User: The target is a DUF2383 domain-containing protein from Pseudomonadota.

Target sequence: MAADNVKDVISTLNNLIETSKDGEAGFKDCAEDIQRQDLKSLFTSRAQECAKAAAELQAIVVQLGGDPEDSTSMSGDMHRRWVDIKAAVTGKSDEAVLSECERGEDVAKKNYKQALEKDLPPEIRAVVQRQYDGVLRNHDQVKALRDSERAKS

Starting binder: SISEADYEVLREILEEARELLEEEGPENISPTARRMIIDFLREILSIEGLSEEAKEYVRSILREYFGQ

The predicted pose of the binder on its target:
């Protein structure tokens, strides 16, 4: 791996660490807010998956000699706060909670897709690809759950 | 610094805020929720490095819906 490319790989991985930290926070909020008990357990598990994904990427950044990202994004923090304010005005339905969760997963999907368009070493690409496949499954599941909740009203 | 992705998210938040205020009417929102919205918008104004265009958009919401 060329020395110039290492910095780009670290930057790409740090963006995905931030994405995964946003995902962890987002799924924790969804688990807190969702009324259906079966979905609380699901979203708690998804938050844990995001934390593990972040930790996995952090270990790779350290291995590459970089300084790993360890926090959520500013805009993600602001958006999660706005969701709470909206809920104070209009109340909170499971459909609304699932809609916000799907939005967060759509951001993660975009960020992972963009990362896979970069020139990543094969071992690192395999990790990122596996995490992306998980994001795709989670996104599609949340969207289906939202659509099911929407159909009830 | 504030990335293009960050601006995309902030724009979504501000558009949702404007839509909520139009739909509900500020006078129909509880005093507590109105205060939360005002404080939040002011917190966005305080973000270091925020563009003047974004600041003016936030200020326009404060003026139009809250007389601020």
């Amino acid at each position: 791996m060329a020395a110039d490319n290492v910095k780009d790989v670290i930057s790409t991985l740090n963006n995905l660490i931030e994405t995964s930290k946003d995902g962890e926070a987002g799924f924790k909020d969804c688990a807190e807010d969702i009324q259906r008990q079966d979905l609380k357990s699901l979203f708690t598990s998804r938050a844990q998956e995001c934390a593990k994904a972040a930790a996995e990427l952090q270990a790779i950044v350290v291995q590459l000699g970089g300084d790993p990202e360890d926090s959520t994004s500013m805009s993600g923090d602001m958006h999660r706060r706005w969701v709470d304010i909206k809920a104070a005005v209009t109340g909170k339905s499971d459909e609304a909670v699932l809609s916000e969760c799907e939005r967060g997963e759509d951001v993660a999907k975009k960020n992972y897709k963009q990362a896979l368009e970069k020139d990543l070493p094969p071992e690192i690409r395999a990790v990122v690809q596996r995490q992306y496949d998980g994001v795709l499954r989670n996104h599609d599941q949340v969207k289906a759950l939202r659509d099911s909740e929407r159909a009830k009203s | 610094s504030i990335s293009e992705a960050d601006y995309e998210v902030l724009r979504e938040i501000l558009e949702e805020a404007r839509e909520l205020l139009e739909e509900e009417g500020p006078e129909n929102i509880s005093p507590t929720a109105r205060r939360m919205i005002i404080d939040f918008l002011r917190e966005i104004l305080s973000i270091e490095g925020l563009s003047e265009e974004a600041k003016e958009y936030v200020r326009s919401i404060l003026r139009e819906y809250f007389g601020q």

Expert: The structures and binding effects discussed here are a prediction model's presumably sensible guesses, and none is measured.

User: What happens with A5→V in the binder's first helix, plus I44→M and S46→A in its second?

Expert: The modelled interface improves. V5 grazes target V107, N111 and Q114, where alanine has no stable contact. M44 rests on target M78, as isoleucine does, and position 46 stays out of contact. Binder I2 and L10 also gain contacts with target M74 and S75, respectively. Snugger packing may explain the gain, though no single substitution can be credited. This mutant becomes the parent.

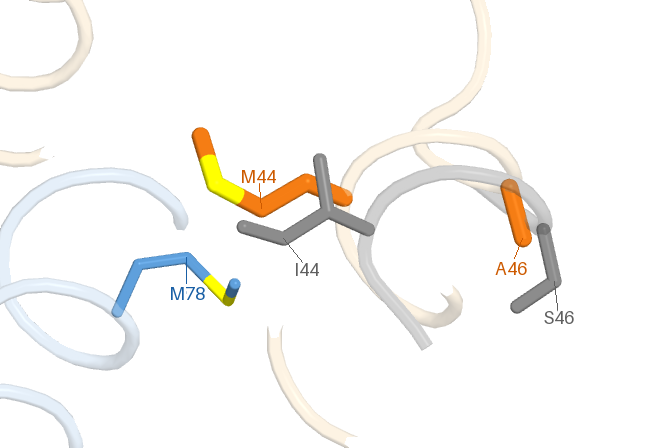
I44→M and S46→A with target M78, showing old side chains in gray, new ones in orange and target residues in blue. Dashes in these pictures mark polar contacts in a single prediction; the text follows the consensus of the predictions, so the two can differ.

User: How about D6→L, I13→S and E16→L, all in the first helix?

Expert: The predicted loss is large, and the mutant cannot be placed reliably. In the parent, D6 hydrogen-bonds to target S75, I13 nestles against target M78, H79 and W82, and E16 hydrogen-bonds to target W82 while forming salt bridges with K86 and R103. Leucine cannot make those polar bonds and serine offers little nonpolar surface, so several anchors probably go at once.

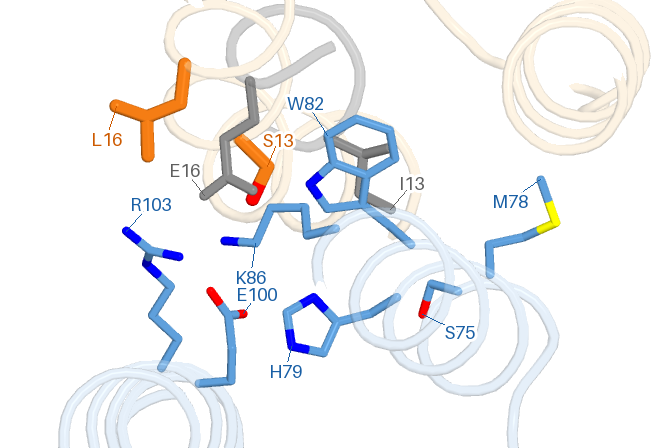
E16→L and I13→S with target M78, H79, W82, K86 and R103.

User: And A17→V, I29→N in the connecting loop, and M44→F?

Expert: The prediction is about level, so the parent stays. V17 still meets target W82, and F44 still meets target M78, suggesting room for other hydrophobic side chains. N29 only brushes target V89, which isoleucine lies against, and binder I37 loses target I85, with no evident net cost.

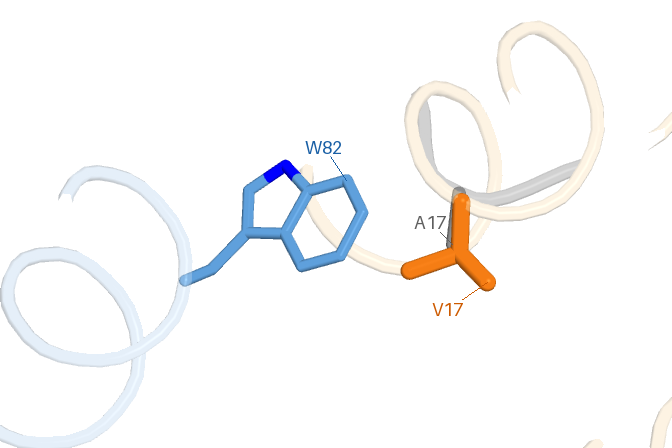
A17→V beside target W82.

User: What do V9→N, M36→A and I37→F do?

Expert: This mutant comes out behind in the prediction. N9 adds a hydrogen bond to its contact with target S75, F37 reaches target W82 as well as I85, and binder A33 picks up target A88. However, A36 gives up most of methionine's contact with target I85. Reduced hydrophobic surface at positions 9 and 36 may outweigh the additions.

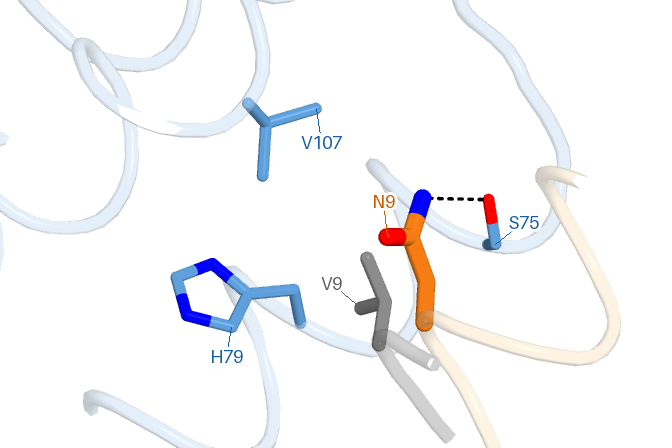
V9→N with target S75, H79 and V107.

User: What about D6→T, E43→M and M44→R?

Expert: The modelled interface deteriorates. T6 lacks aspartate's hydrogen bond to target S75, and M43 forfeits the salt bridge to target R81. R44 still touches target M78 but brings a charge beside a nonpolar side chain. Binder I2 and L10 also slip off target M74. The missing polar bonds are a plausible cause.

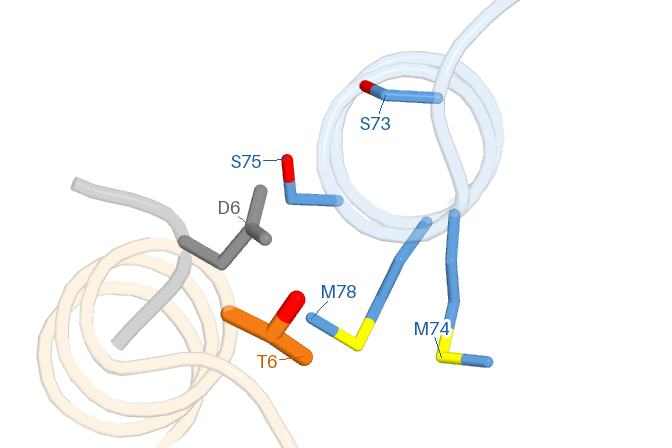
D6→T with target S73, M74, S75 and M78.

User: How does the binder fare with E24→H, A33→I and M36→Q?

Expert: It comes out ahead in the prediction and becomes the parent. In the second helix, I33 settles against target A88, whereas alanine only skims V89. H24 and Q36 keep their predecessors' contacts with target V89 and I85, respectively. The larger hydrophobic side chain at 33 may cover this nonpolar patch better, although its effect is not isolated.

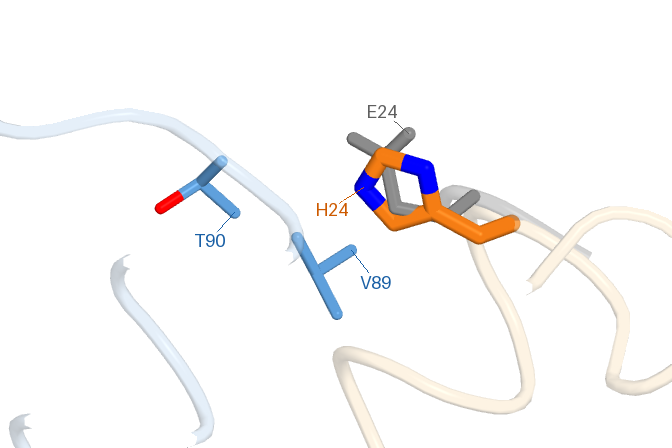
E24→H with target V89 and T90.

User: What follows from I13→M, A17→E and Q36→E?

Expert: A large predicted loss. M13 retains target M78, H79 and W82, and E17 retains target W82. E36 has only a glancing contact with target R81 and I85, where glutamine sits against I85, and binder L10 loses target M78. These modest shifts do not readily explain so large a drop.

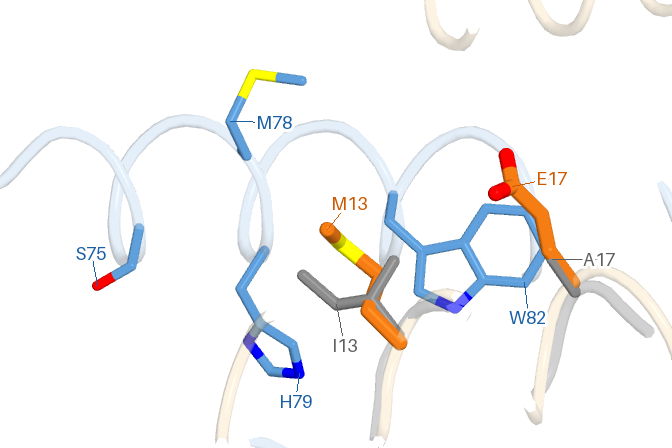
I13→M and A17→E with target M78, H79 and W82.

User: Suppose the substitutions are D6→L, I33→L and I47→A?

Expert: The modelled interface deteriorates sharply. L6 touches target S75 without the hydrogen bond, and A47, in the loop after the second helix, hardly reaches isoleucine's partner, target M74. Binder V9 and L10 lose contacts in the same area. L33 adds target V89 to A88, but that apparently cannot offset the loosening around target M74 and S75.

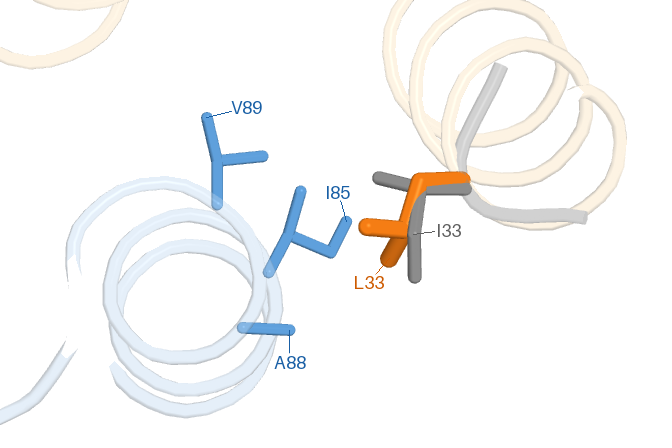
I33→L with target I85, A88 and V89.

User: How do V5→Q, L10→Y and M44→L compare with the parent?

Expert: They come out behind in the prediction. Q5 makes fuller contact with target V107, and L44 keeps target M78. Y10 keeps target S75 and M78 and hydrogen-bonds to the S75 backbone, but lacks leucine's contact with M74. The aromatic ring may fit less well here, though the contacts give no clear explanation.

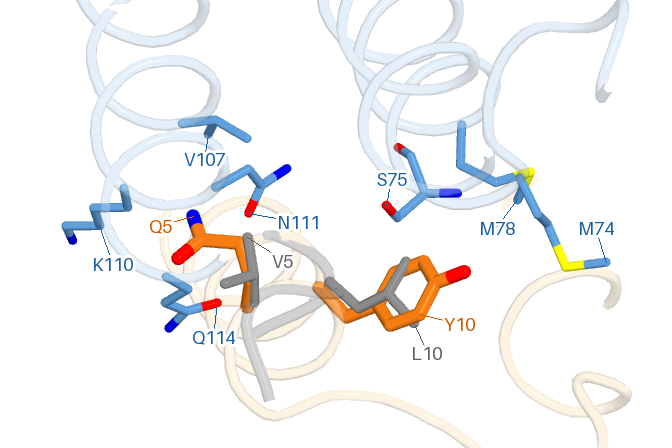
L10→Y and V5→Q with target M74, S75, M78 and V107.

User: What is the effect of D6→N, F40→E and E43→F?

Expert: It is a predicted loss. F40, in the second helix, spans target M78, R81, W82 and I85, while glutamate keeps only R81, forming a salt bridge. F43 trades its own position's bridge for contact with target M74 and M78, and N6 bonds to target S75 through backbone. Swapping the ring and the charge probably leaves target W82 and I85 less well covered.

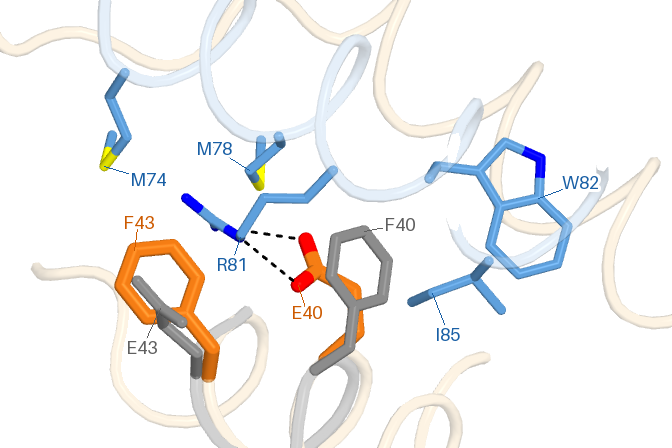
F40→E and E43→F with target M74, M78, R81, W82 and I85.

User: And D6→K, E43→Q and I47→L?

Expert: The mutant falls behind in the prediction. K6 loses the hydrogen bond to target S75, and neutral Q43 lies against target M78 instead of pairing with R81. L47 preserves contact with target M74, but binder V9, L10 and I13 each lose some packing. This suggests that the acidic side chains at 6 and 43 help seat the helices.

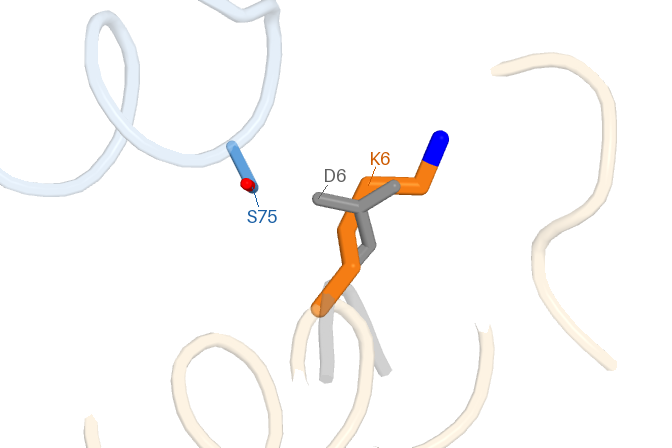
D6→K beside target S75.

User: What happens with E8→Y, L10→R and L20→R?

Expert: The predicted loss is large, with no dependable binding arrangement. The parent's E8 pairs with target K110, L10 lies against target M74, S75 and M78, and L20 against target K86 and V89. Tyrosine cannot form that salt bridge, and the arginines would put positive charge at packing sites, one beside a target lysine. Any of these could contribute.

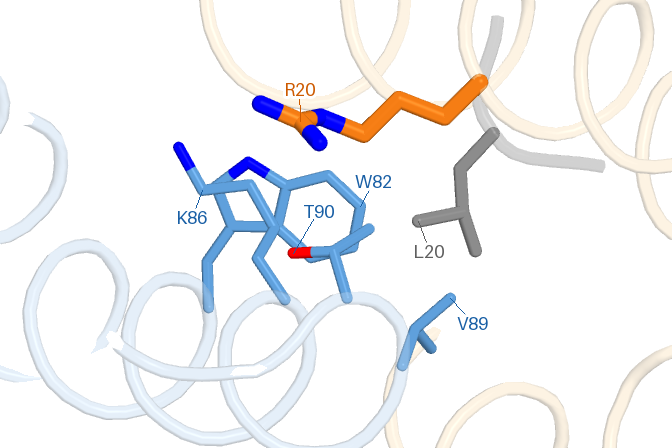
L20→R with target W82, K86, V89 and T90.

User: How about I2→L, L20→F and H24→E?

Expert: The prediction is essentially unchanged, and the parent is kept. F20 adds target W82 and T90 to leucine's contacts, while E24 meets target V89 just as histidine does. Near the binder's N-terminus, L2 largely lets go of target M74. Binder E16 also loses its bridge to target R103, and binder I33 loses target A88. Gains and losses may cancel.

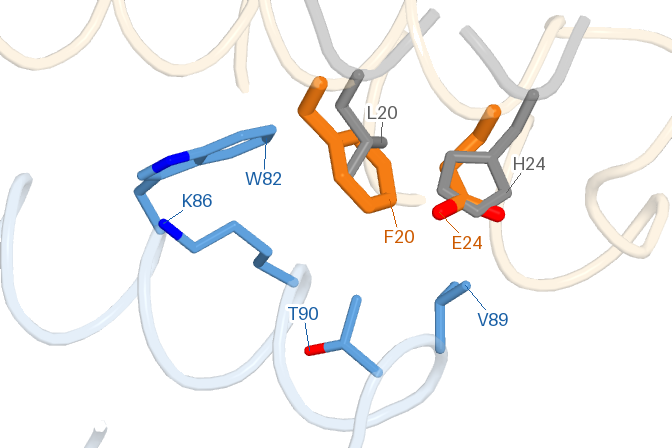
L20→F and H24→E with target W82, K86, V89 and T90.

User: What do V5→I, I13→V and A17→E give?

Expert: A rough tie in the prediction, so the parent stands. I5 engages target K110, N111 and Q114, a region valine only grazes. The shorter V13 keeps target H79 and W82 but loses M78, and E17 stays against target W82. Extra packing at 5 may compensate for less at 13. Evidently A17→E, present in an earlier large loss, is tolerable in some combinations.

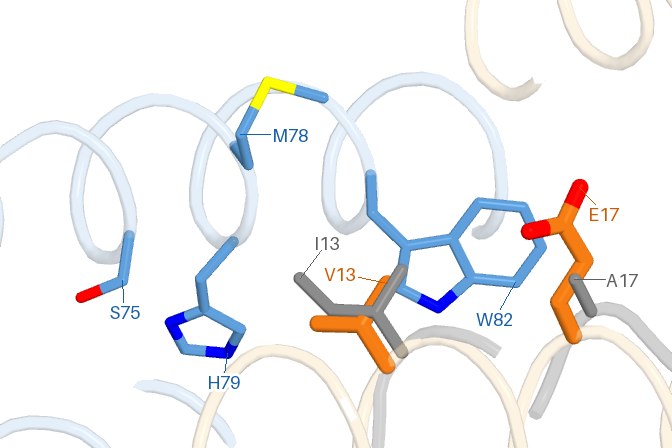
I13→V and A17→E with target M78, H79 and W82.

User: What about E16→Q, A17→D and I29→W?

Expert: This mutant comes out far behind in the prediction, and its placement is uncertain. Glutamine cannot reproduce E16's salt bridges with target K86 and R103. Aspartate, a poor helix former, replaces an alanine lying against target W82, and tryptophan adds bulk where the loop only skims target V89. Lost charge pairing and a less stable helix are possible causes.

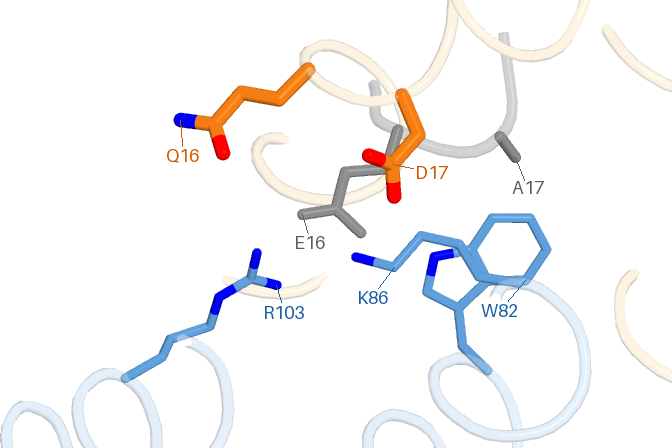
E16→Q and A17→D, laid onto the parent's pose, with target W82, K86 and R103.

User: And V9→Q, I13→Y and E16→Q?

Expert: The modelled interface deteriorates greatly. Y13 keeps isoleucine's partners and hydrogen-bonds to the backbone of target H79. Q16 hydrogen-bonds to target W82 and K86, but the salt bridges are gone. Q9 loses target V107 and scarcely meets S75, and binder E8 parts from target K110. New hydrogen bonds seem a poor exchange for the lost charge pairs and packing.

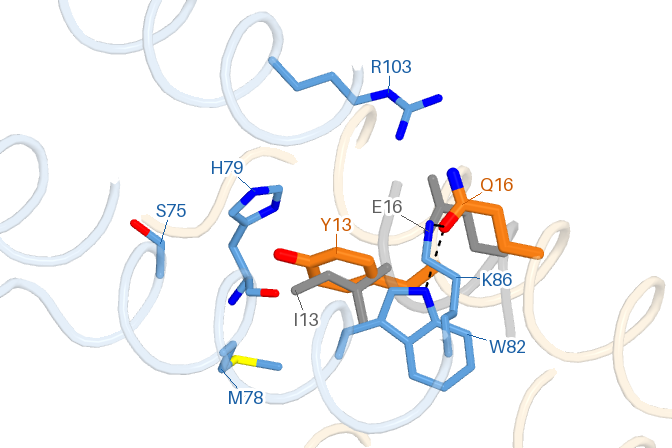
I13→Y and E16→Q with target M78, H79, W82, K86 and R103.

User: How does a mutant with E8→D, I13→V and M44→R fare?

Expert: It shows a large predicted loss. D8 keeps the charge but loses the bridge to target K110, probably for lack of reach. V13 again loses target M78, R44 places a charged side chain against that methionine, and binder L10 loses target M74 and S75. Since I13→V also appears in a tie, the other substitutions or the combination are likelier causes.

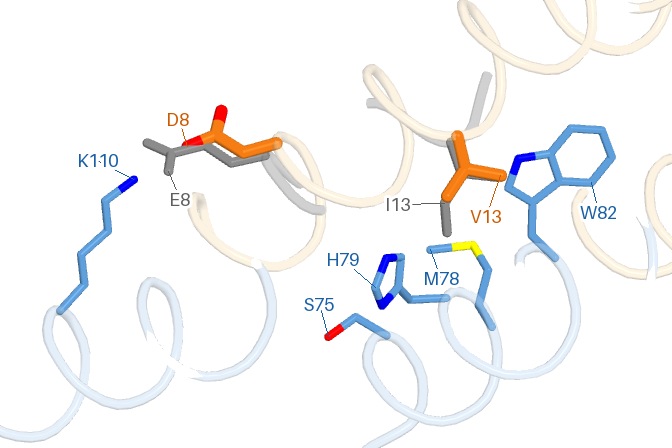
I13→V and E8→D with target M78, H79, W82 and K110.

User: What comes of V5→N, V9→Y and L10→S?

Expert: They land far behind in the prediction. N5 gains hydrogen bonds to target K110 and N111, and Y9 adds target H79 to S75 and V107. However, S10 keeps none of leucine's contacts with target M74, S75 and M78, and binder M44 also loses M78. Uncovering those target methionines probably costs more than the new contacts return.

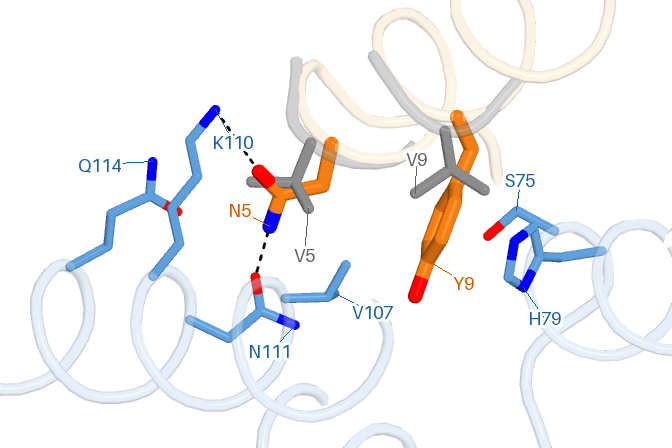
V9→Y and V5→N with target S75, H79, V107, K110 and N111.

User: Which design is best overall?

Expert: It is the parent carrying A5→V, E24→H, A33→I, M36→Q, I44→M and S46→A. It comes out far ahead of the starting binder in the prediction, with a confidently modelled interface.

Final binder: SISEVDYEVLREILEEARELLEEHGPENISPTIRRQIIDFLREMLAIEGLSEEAKEYVRSILREYFGQ

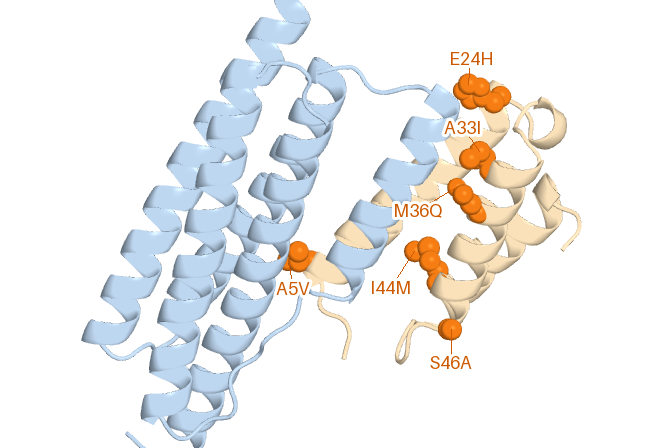
The final complex, with the target pale blue, the binder pale orange and side chains that differ from the start as orange spheres.

User: What does this target want from a binder?

Expert: The predictions favor a hydrophobic face along the target's helical stretch from M74 to V89. Binder L10, I13 and F40 cover its center around target M78 and W82. Binder I2, M44 and I47 cover the target methionines, while binder L20, I33 and I37 meet target V89, A88 and I85, respectively.

Around that face, they favor acidic side chains of suitable length: binder D6 for target S75, E8 for target K110, E16 for target W82, K86 and R103, and E43 for target R81. Binder positions 5, 17, 24 and 29 appear more flexible, and phenylalanine can be accommodated at 20 or 44.

Because the substitutions come in groups, these preferences are inferences. The predictions disfavor mutants that neutralize or shorten those acidic anchors, put serine at 10 or 13, or bring charge to 10, 20, 40 or 44. They also argue against giving up hydrophobic packing or a salt bridge for an extra hydrogen bond.